The target was an SMI1/KNR4 family protein from Bacillota.

Target sequence: MGLFDKFKQSKFEIKPFGKVKKEDIVKIEKLFDVILPNDYKKFLSNYNGGAVANNGFNEIHLDDVNGNINIDVLYGIHTGNSYSDIEYWTKEYAEDLLEKAIIIGDSLQHGFIVLICDGSNDGIYYYDDSYHFDTSNDESNVYLIADTFDEFWKSLNK

Starting binder: EEKEEKLERLEKRYLRLFLIATNNPEAREILAQKLEKQKKKPSKKDSLFYKFLVIVLFYIAAFLQNDDYSPEEAIEILLFDFRSILKENAKEN

In silico complex, binder last:
């Protein structure tokens, strides 16, 4: 019907949750005792997360699970909806997460998108919290998507 | 034992869907689009997801229409319905 509907079907599309101040990002770093990568902090400053259009361009193939996931939501800071906030989900899963891991998004059917920033295993990961894929178990349910947030973001925004 | 843990993890995920979508209209739209675009012959995992999705969207609509309906009450009903679906799915196997 509308012109924007046609454009949405042709590319990766995200509706941002809004901008956030650097001070609020620093508060998240202090809360979780992490140092967030500069490329991810830039994304937070410009978008503060967002809801991703389900148009096929949000799909990622992961060889390690023999399947695909969708990037559906990227979480933000003080979005006005705590269930869209990094803080809520990272706290909720703190006992299950590796140290220095931050839940930054959601593949609603498949699991979480996690940022690890421990200095050794830095990257963007898929965390299969429900064991959706047959390869997942108590020993192995976290899968690398990209080495950096910029690489992750570029793979979606071709 | 392992079966029970997997069920708990699945329940937590679908409760998460309810919590996200209750407060995020864009997430509700994403979920509705996933249901609308479902294949005629979905996999067992996809079929289960669509069943839960119908229930999640139904209770979100009911919750939003009823000011006296607390989130805690909705969660209890959702968990009951999710467990019922999981039991039926196990019997079919």
């Amino acid at each position: 019907m509308g012109l924007f509907d046609k454009f949405k079907q042709s590319k990766f599309e995200i509706k941002p949750f809004g901008k956030v101040k650097k001070e609020d990002i620093v508060k998240i770093e202090k809360l979780f005792d992490v140092i967030l990568p500069n490329d991810y902090k830039k994304f937070l400053s410009n978008y503060n997360g967002g809801a991703v259009a389900n148009n096929g361009f949000n799909e990622i193939h992961l060889d390690d699970v023999n399947g695909n996931i969708n990037i559906d939501v990227l979480y933000g800071i003080h979005t006005g909806n705590s269930y869209s906030d990094i803080e809520y989900w990272t706290k909720e899963y703190a006992e299950d997460l590796l140290e220095k891991a931050i839940i930054i998004g959601d593949s609603l059917q498949h699991g979480f998108i996690v940022l690890i920033c421990d200095g050794s295993n830095d990257g963007i990961y898929y965390y299969d919290d429900s064991y959706h894929f047959d390869t997942s178990n108590d020993e192995s349910n976290v899968y690398l998507i990209a080495d950096t947030f910029d690489e992750f973001w570029k793979s979606l925004n071709k | 034992e392992e079966k029970e843990e997997k069920l708990e993890r699945l329940e937590k995920r679908y409760l998460r869907l309810f919590l996200i979508a209750t407060n995020n209209p864009e997430a509700r739209e994403i979920l509705a689009q996933k249901l609308e675009k479902q294949k005629k012959k979905p996999s067992k995992k996809d079929s289960l997801f669509y069943k839960f999705l119908v229930i999640v969207l139904f209770y979100i609509a009911a919750f939003l229409q009823n000011d006296d309906y607390s989130p805690e009450e909705a969660i209890e009903i959702l968990l009951f319905d999710f467990r019922s679906i999981l039991k039926e799915n196990a019997k079919e196997n």

Every structure and outcome here was predicted by computer, and none was measured in the laboratory.

The first design combined R9E and F49L. On binder helix 1, Arg9 had hydrogen-bonded to the target's Tyr131 and Asp129 backbone and rested against Ser130; on helix 3, Phe49 had leaned on target Gln109. For predicted binding, the pair was strongly detrimental. The binder could no longer be placed reliably. Glutamate may have been repelled by nearby target aspartates, though F49L could also have contributed.

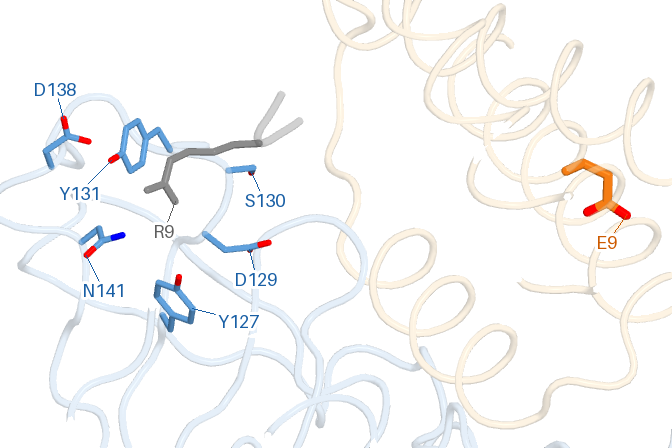
R9E laid onto the baseline pose, with the old side chain gray, the new one orange, and target residues including Asp129, Ser130 and Tyr131 blue. Here and below, any dashes link polar atoms that lie close in one sampled model; the text goes by what most predictions agree on, which may be fewer bonds.

R9K changed the same hydrogen-bonding arginine on its own. It seemed to leave predicted affinity about where it was. Lys9 kept only the packing against target Tyr131, suggesting that the hydrogen bonds were dispensable, at least while the charge stayed positive.

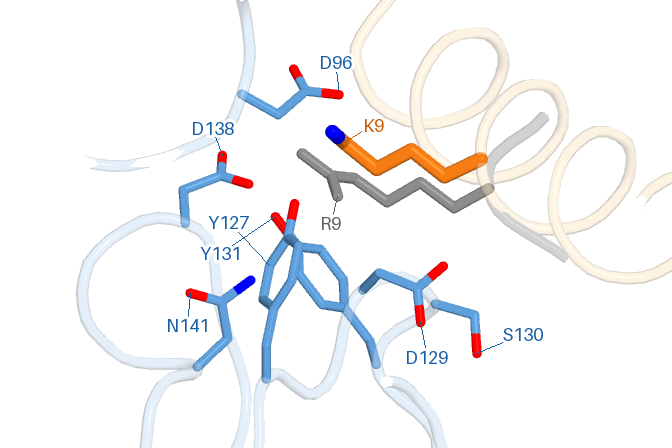
R9K beside target Asp129, Ser130 and Tyr131.

L19Q replaced a helix 1 leucine that lay against target Tyr83. With this change, computed affinity stayed roughly level. Gln19 lay against the same ring, so this contact apparently tolerated a polar side chain.

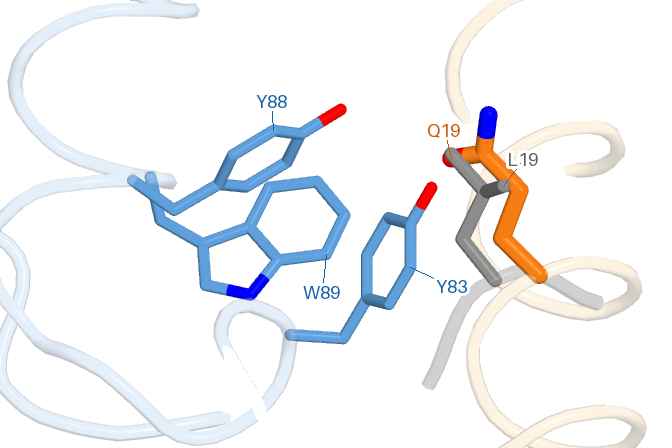
L19Q with target Tyr83, Tyr88 and Trp89.

K37R altered a helix 2 lysine that hydrogen-bonded to the backbone of target Asn54. It was expected to leave the complex about as stable as before. Arg37 touched Asn54 without the hydrogen bond, which had probably contributed little.

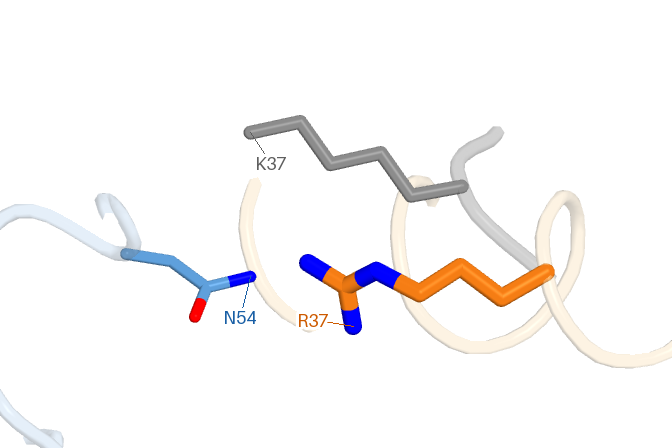
K37R next to target Asn54.

The next design paired R13D with F49L. Arg13, on helix 1, had formed salt bridges with target Asp106 and Asp129 and hydrogen bonds to the backbone of Ser107 and Leu108; binder Phe49 had touched target Gln109. With both changes, the binder was predicted to bind far less tightly. No dependable bound arrangement emerged. Placing an aspartate by two others plausibly turned attraction into repulsion, but its effect was not separated from that of F49L.

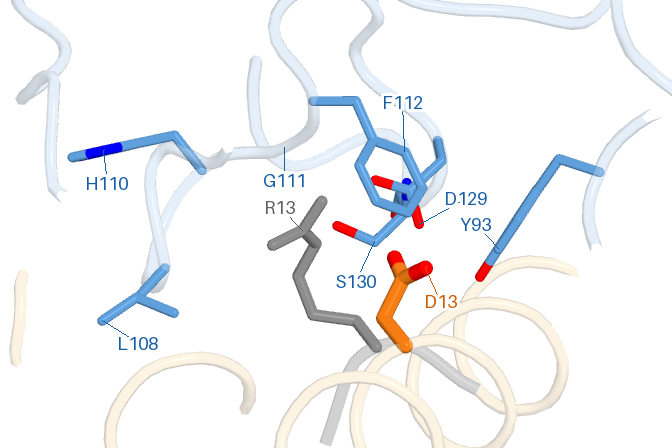
R13D laid onto the baseline pose near target Leu108, Asp129 and Ser130.

I20V and F49I came together. On helix 1, Ile20 had nestled against target Trp89 and Leu108, while binder Phe49 met target Gln109. Due to these changes, the modelled interaction was severely undermined. The binder's position became uncertain, leaving no contacts to interpret. Trimming two hydrophobic side chains may have cost too much packing.

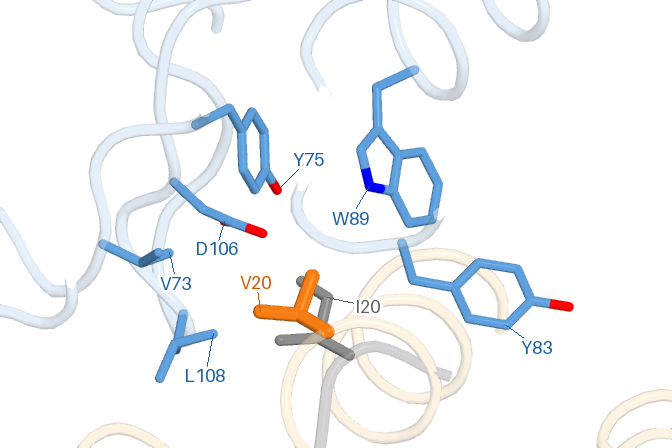
I20V among target Tyr83, Trp89 and Leu108.

I20V was then paired with A27L. Unlike Ile20 at target Trp89 and Leu108, Ala27 on helix 2 had no consistent partner. As far as predicted binding went, the combination was highly beneficial, and it became the baseline. Val20 still touched Trp89, Leu27 reached target Ala51 and Val73, and binder Ile30 gained target Val52, although binder Asn23 lost its hydrogen bond to target Asn81. Leucine probably filled empty space over the target's strands. Since this design and the previous one shared I20V, the difference lay in gaining Leu27, keeping Phe49, or both.

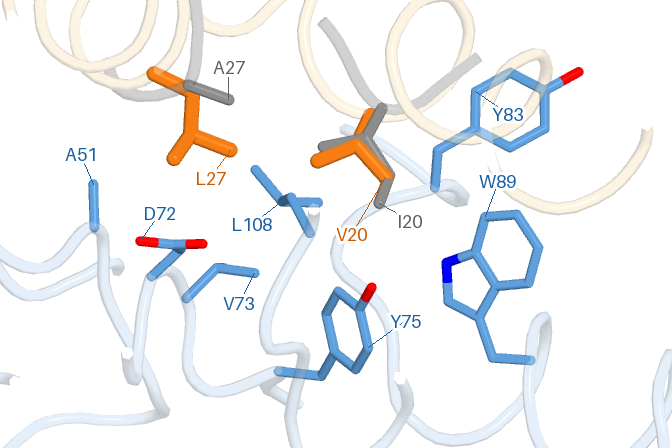
I20V and A27L with target Ala51, Val73, Trp89 and Leu108.

R13K and E26D altered two salt-bridging residues: Arg13, paired with target Asp106 and Asp129, and Glu26 on helix 2, paired with target Lys15. They seemed to leave predicted affinity higher, and both joined the baseline. Lys13 hydrogen-bonded to target Ser130 and the Gln109 backbone, while Asp26 merely touched Lys15. Binder Leu27 traded target Val73 for Asp72 and Leu108. Losing salt bridges did not explain a gain; perhaps the shorter side chains let the helices settle better while preserving charge.

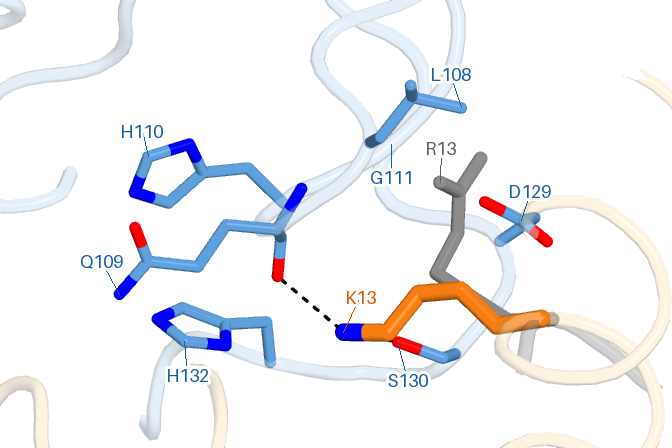
R13K beside target Gln109, Asp129 and Ser130.

R9K returned alongside its helix 1 neighbor L10S. In this baseline, Arg9 rested on target Ser130 and Tyr131, and Leu10 only grazed Ser130. With the two changes, computed affinity held about steady. Lys9 and Ser10 made the same contacts, suggesting that neither original side chain was specifically needed.

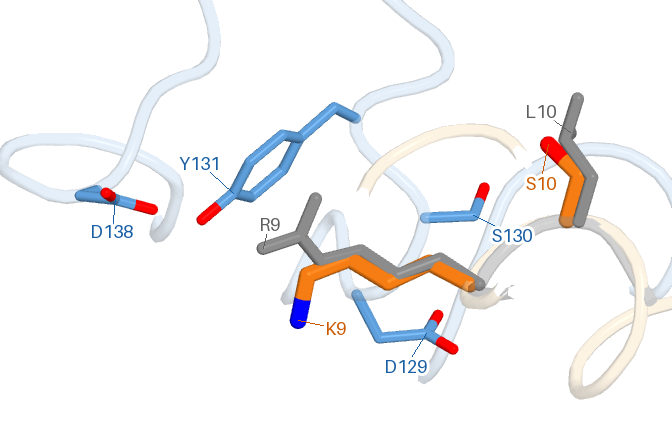
R9K and L10S near target Ser130 and Tyr131.

F49I was next combined with N89Y. Phe49 had lain against target Gln109, whereas binder Asn89, on helix 4, had no lasting target contact. The pair was expected to weaken the complex greatly. Ile49 still met Gln109 and Tyr89 found no partner, but binder Lys13 lost target Ser130 and binder Val20 lost target Leu108, despite new contacts elsewhere. Branched isoleucine may have disturbed the fit, as it had now appeared in two much poorer designs, though never alone.

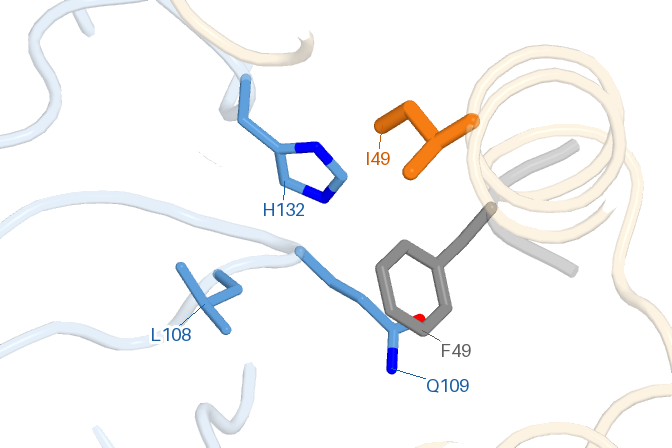
F49I with target Leu108, Gln109 and His132.

R16S and V20F both fell on helix 1. Arg16 had bridged to target Asp106 and Asp129 while lying against Trp89 and Phe112; Val20 had touched target Trp89 and Leu108. With these changes, the modelled binder appeared to bind much less tightly. It had no trustworthy placement. Serine could not supply the salt bridges, and phenylalanine may have been too bulky; either might have accounted for the loss.

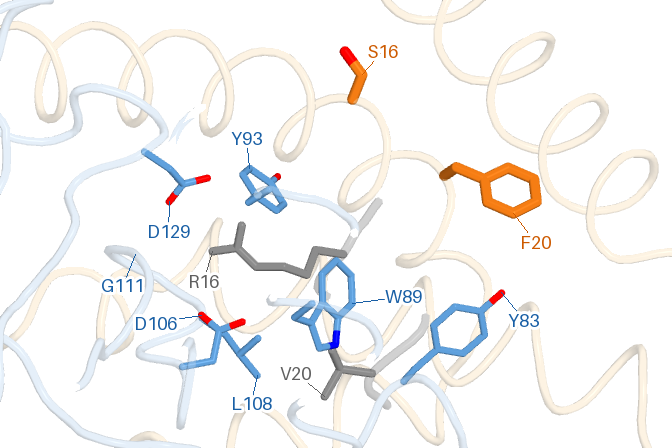
R16S and V20F laid onto the baseline pose by target Trp89, Asp106, Leu108 and Asp129.

K34G and F49H replaced a helix 2 lysine salt-bridged to target Asp72 and the phenylalanine on target Gln109. The predicted interaction was essentially undisturbed. Gly34 only brushed Gln109 and His49 made no regular contact. However, binder Lys13 gained hydrogen bonds to the target backbone at Leu108 and His110, and binder Arg16 gained one to target Tyr93, possibly offsetting the losses.

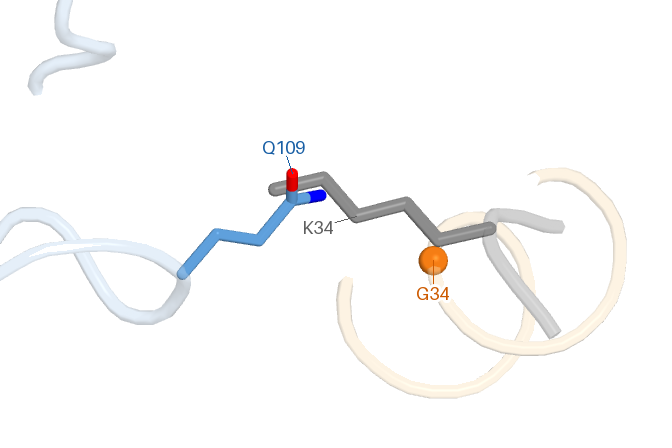
K34G near target Gln109, with the old binder laid onto the new pose.

K13Y came with I30F. Lys13 had hydrogen-bonded to target Gln109 and Ser130, and Ile30, on helix 2, had covered target Ala51 and Ala53. For computed binding, the pair was very detrimental. Tyr13 hydrogen-bonded to the target backbone from Leu108 to His110, and Phe30 met target Val52 and Asn54, but the binder shifted, losing its contact with target Lys15 and its salt bridge to Asp72. The larger rings may have displaced it, and the lost positive charge may also have mattered.

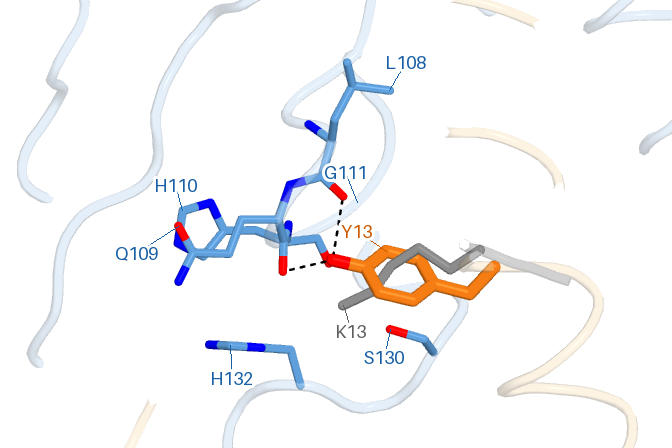
K13Y beside target Leu108, Gln109, His110 and Ser130.

R16Y and N23H changed the arginine bridging target Asp106 and Asp129 and a binder loop asparagine touching target Asn81. They seemed to leave predicted affinity far lower. No convincing docked position remained. Both designs lacking Arg16 had fared badly, pointing to a need for its charge, although each carried a second change.

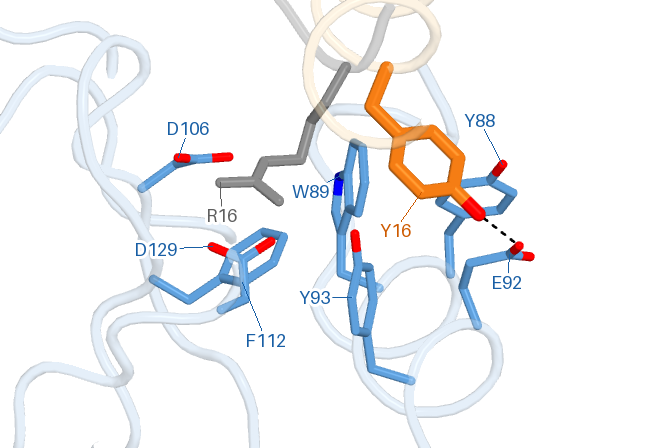
R16Y among target Trp89, Asp106, Phe112 and Asp129.

P71L replaced a helix 4 proline that had no persistent target contact. With this change, predicted affinity rose, and the design became the baseline. Leu71 only skimmed target Tyr83, while binder Lys45 gained packing and a backbone hydrogen bond with target His132 and a salt bridge to Asp134. The effect was probably indirect, perhaps because leucine let the helices sit differently than rigid proline had.

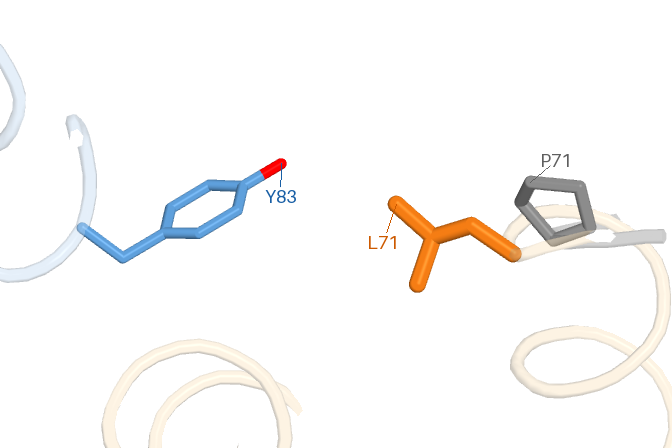
P71L near target Tyr83.

That design was the best overall, carrying R13K, I20V, E26D, A27L and P71L. It was predicted to bind far better than the starting binder, with a confidently modelled interface.

Final binder: EEKEEKLERLEKKYLRLFLVATNNPDLREILAQKLEKQKKKPSKKDSLFYKFLVIVLFYIAAFLQNDDYSLEEAIEILLFDFRSILKENAKEN

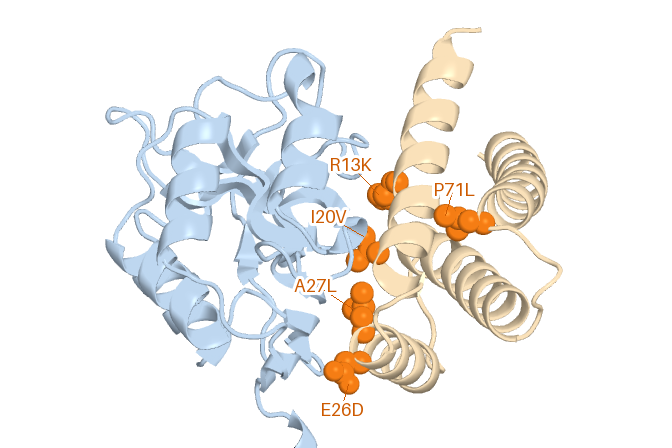
The final complex, with the target pale blue, the binder pale orange and the changed side chains as orange spheres.

The predictions favored a binder with positive charge beside closely fitted hydrophobic packing. On helix 1, that meant arginine at 16 for target Asp106 and Asp129, lysine at 13 for target Gln109 and Ser130, and modest aliphatic residues at 17 and 20 for the patch formed by target Trp89 and Leu108. On helix 2, it meant leucine at 27 against target Asp72 and Leu108, isoleucine at 30 over target Ala51 to Ala53, and aspartate at 26 by target Lys15. Leucine at 71 also helped, and phenylalanine was the safest choice at 49, though histidine was tolerated alongside K34G. Binder positions 10, 19, 34 and 37 accepted the substitutions tried, and 9 accepted lysine.

The predictions disfavored designs with acidic residues at 9 or 13, no Arg16, aromatic rings at 13, 20 or 30, or leucine or isoleucine at 49. Each of those cautions came from paired changes, so the blame assigned to any single position remained an inference.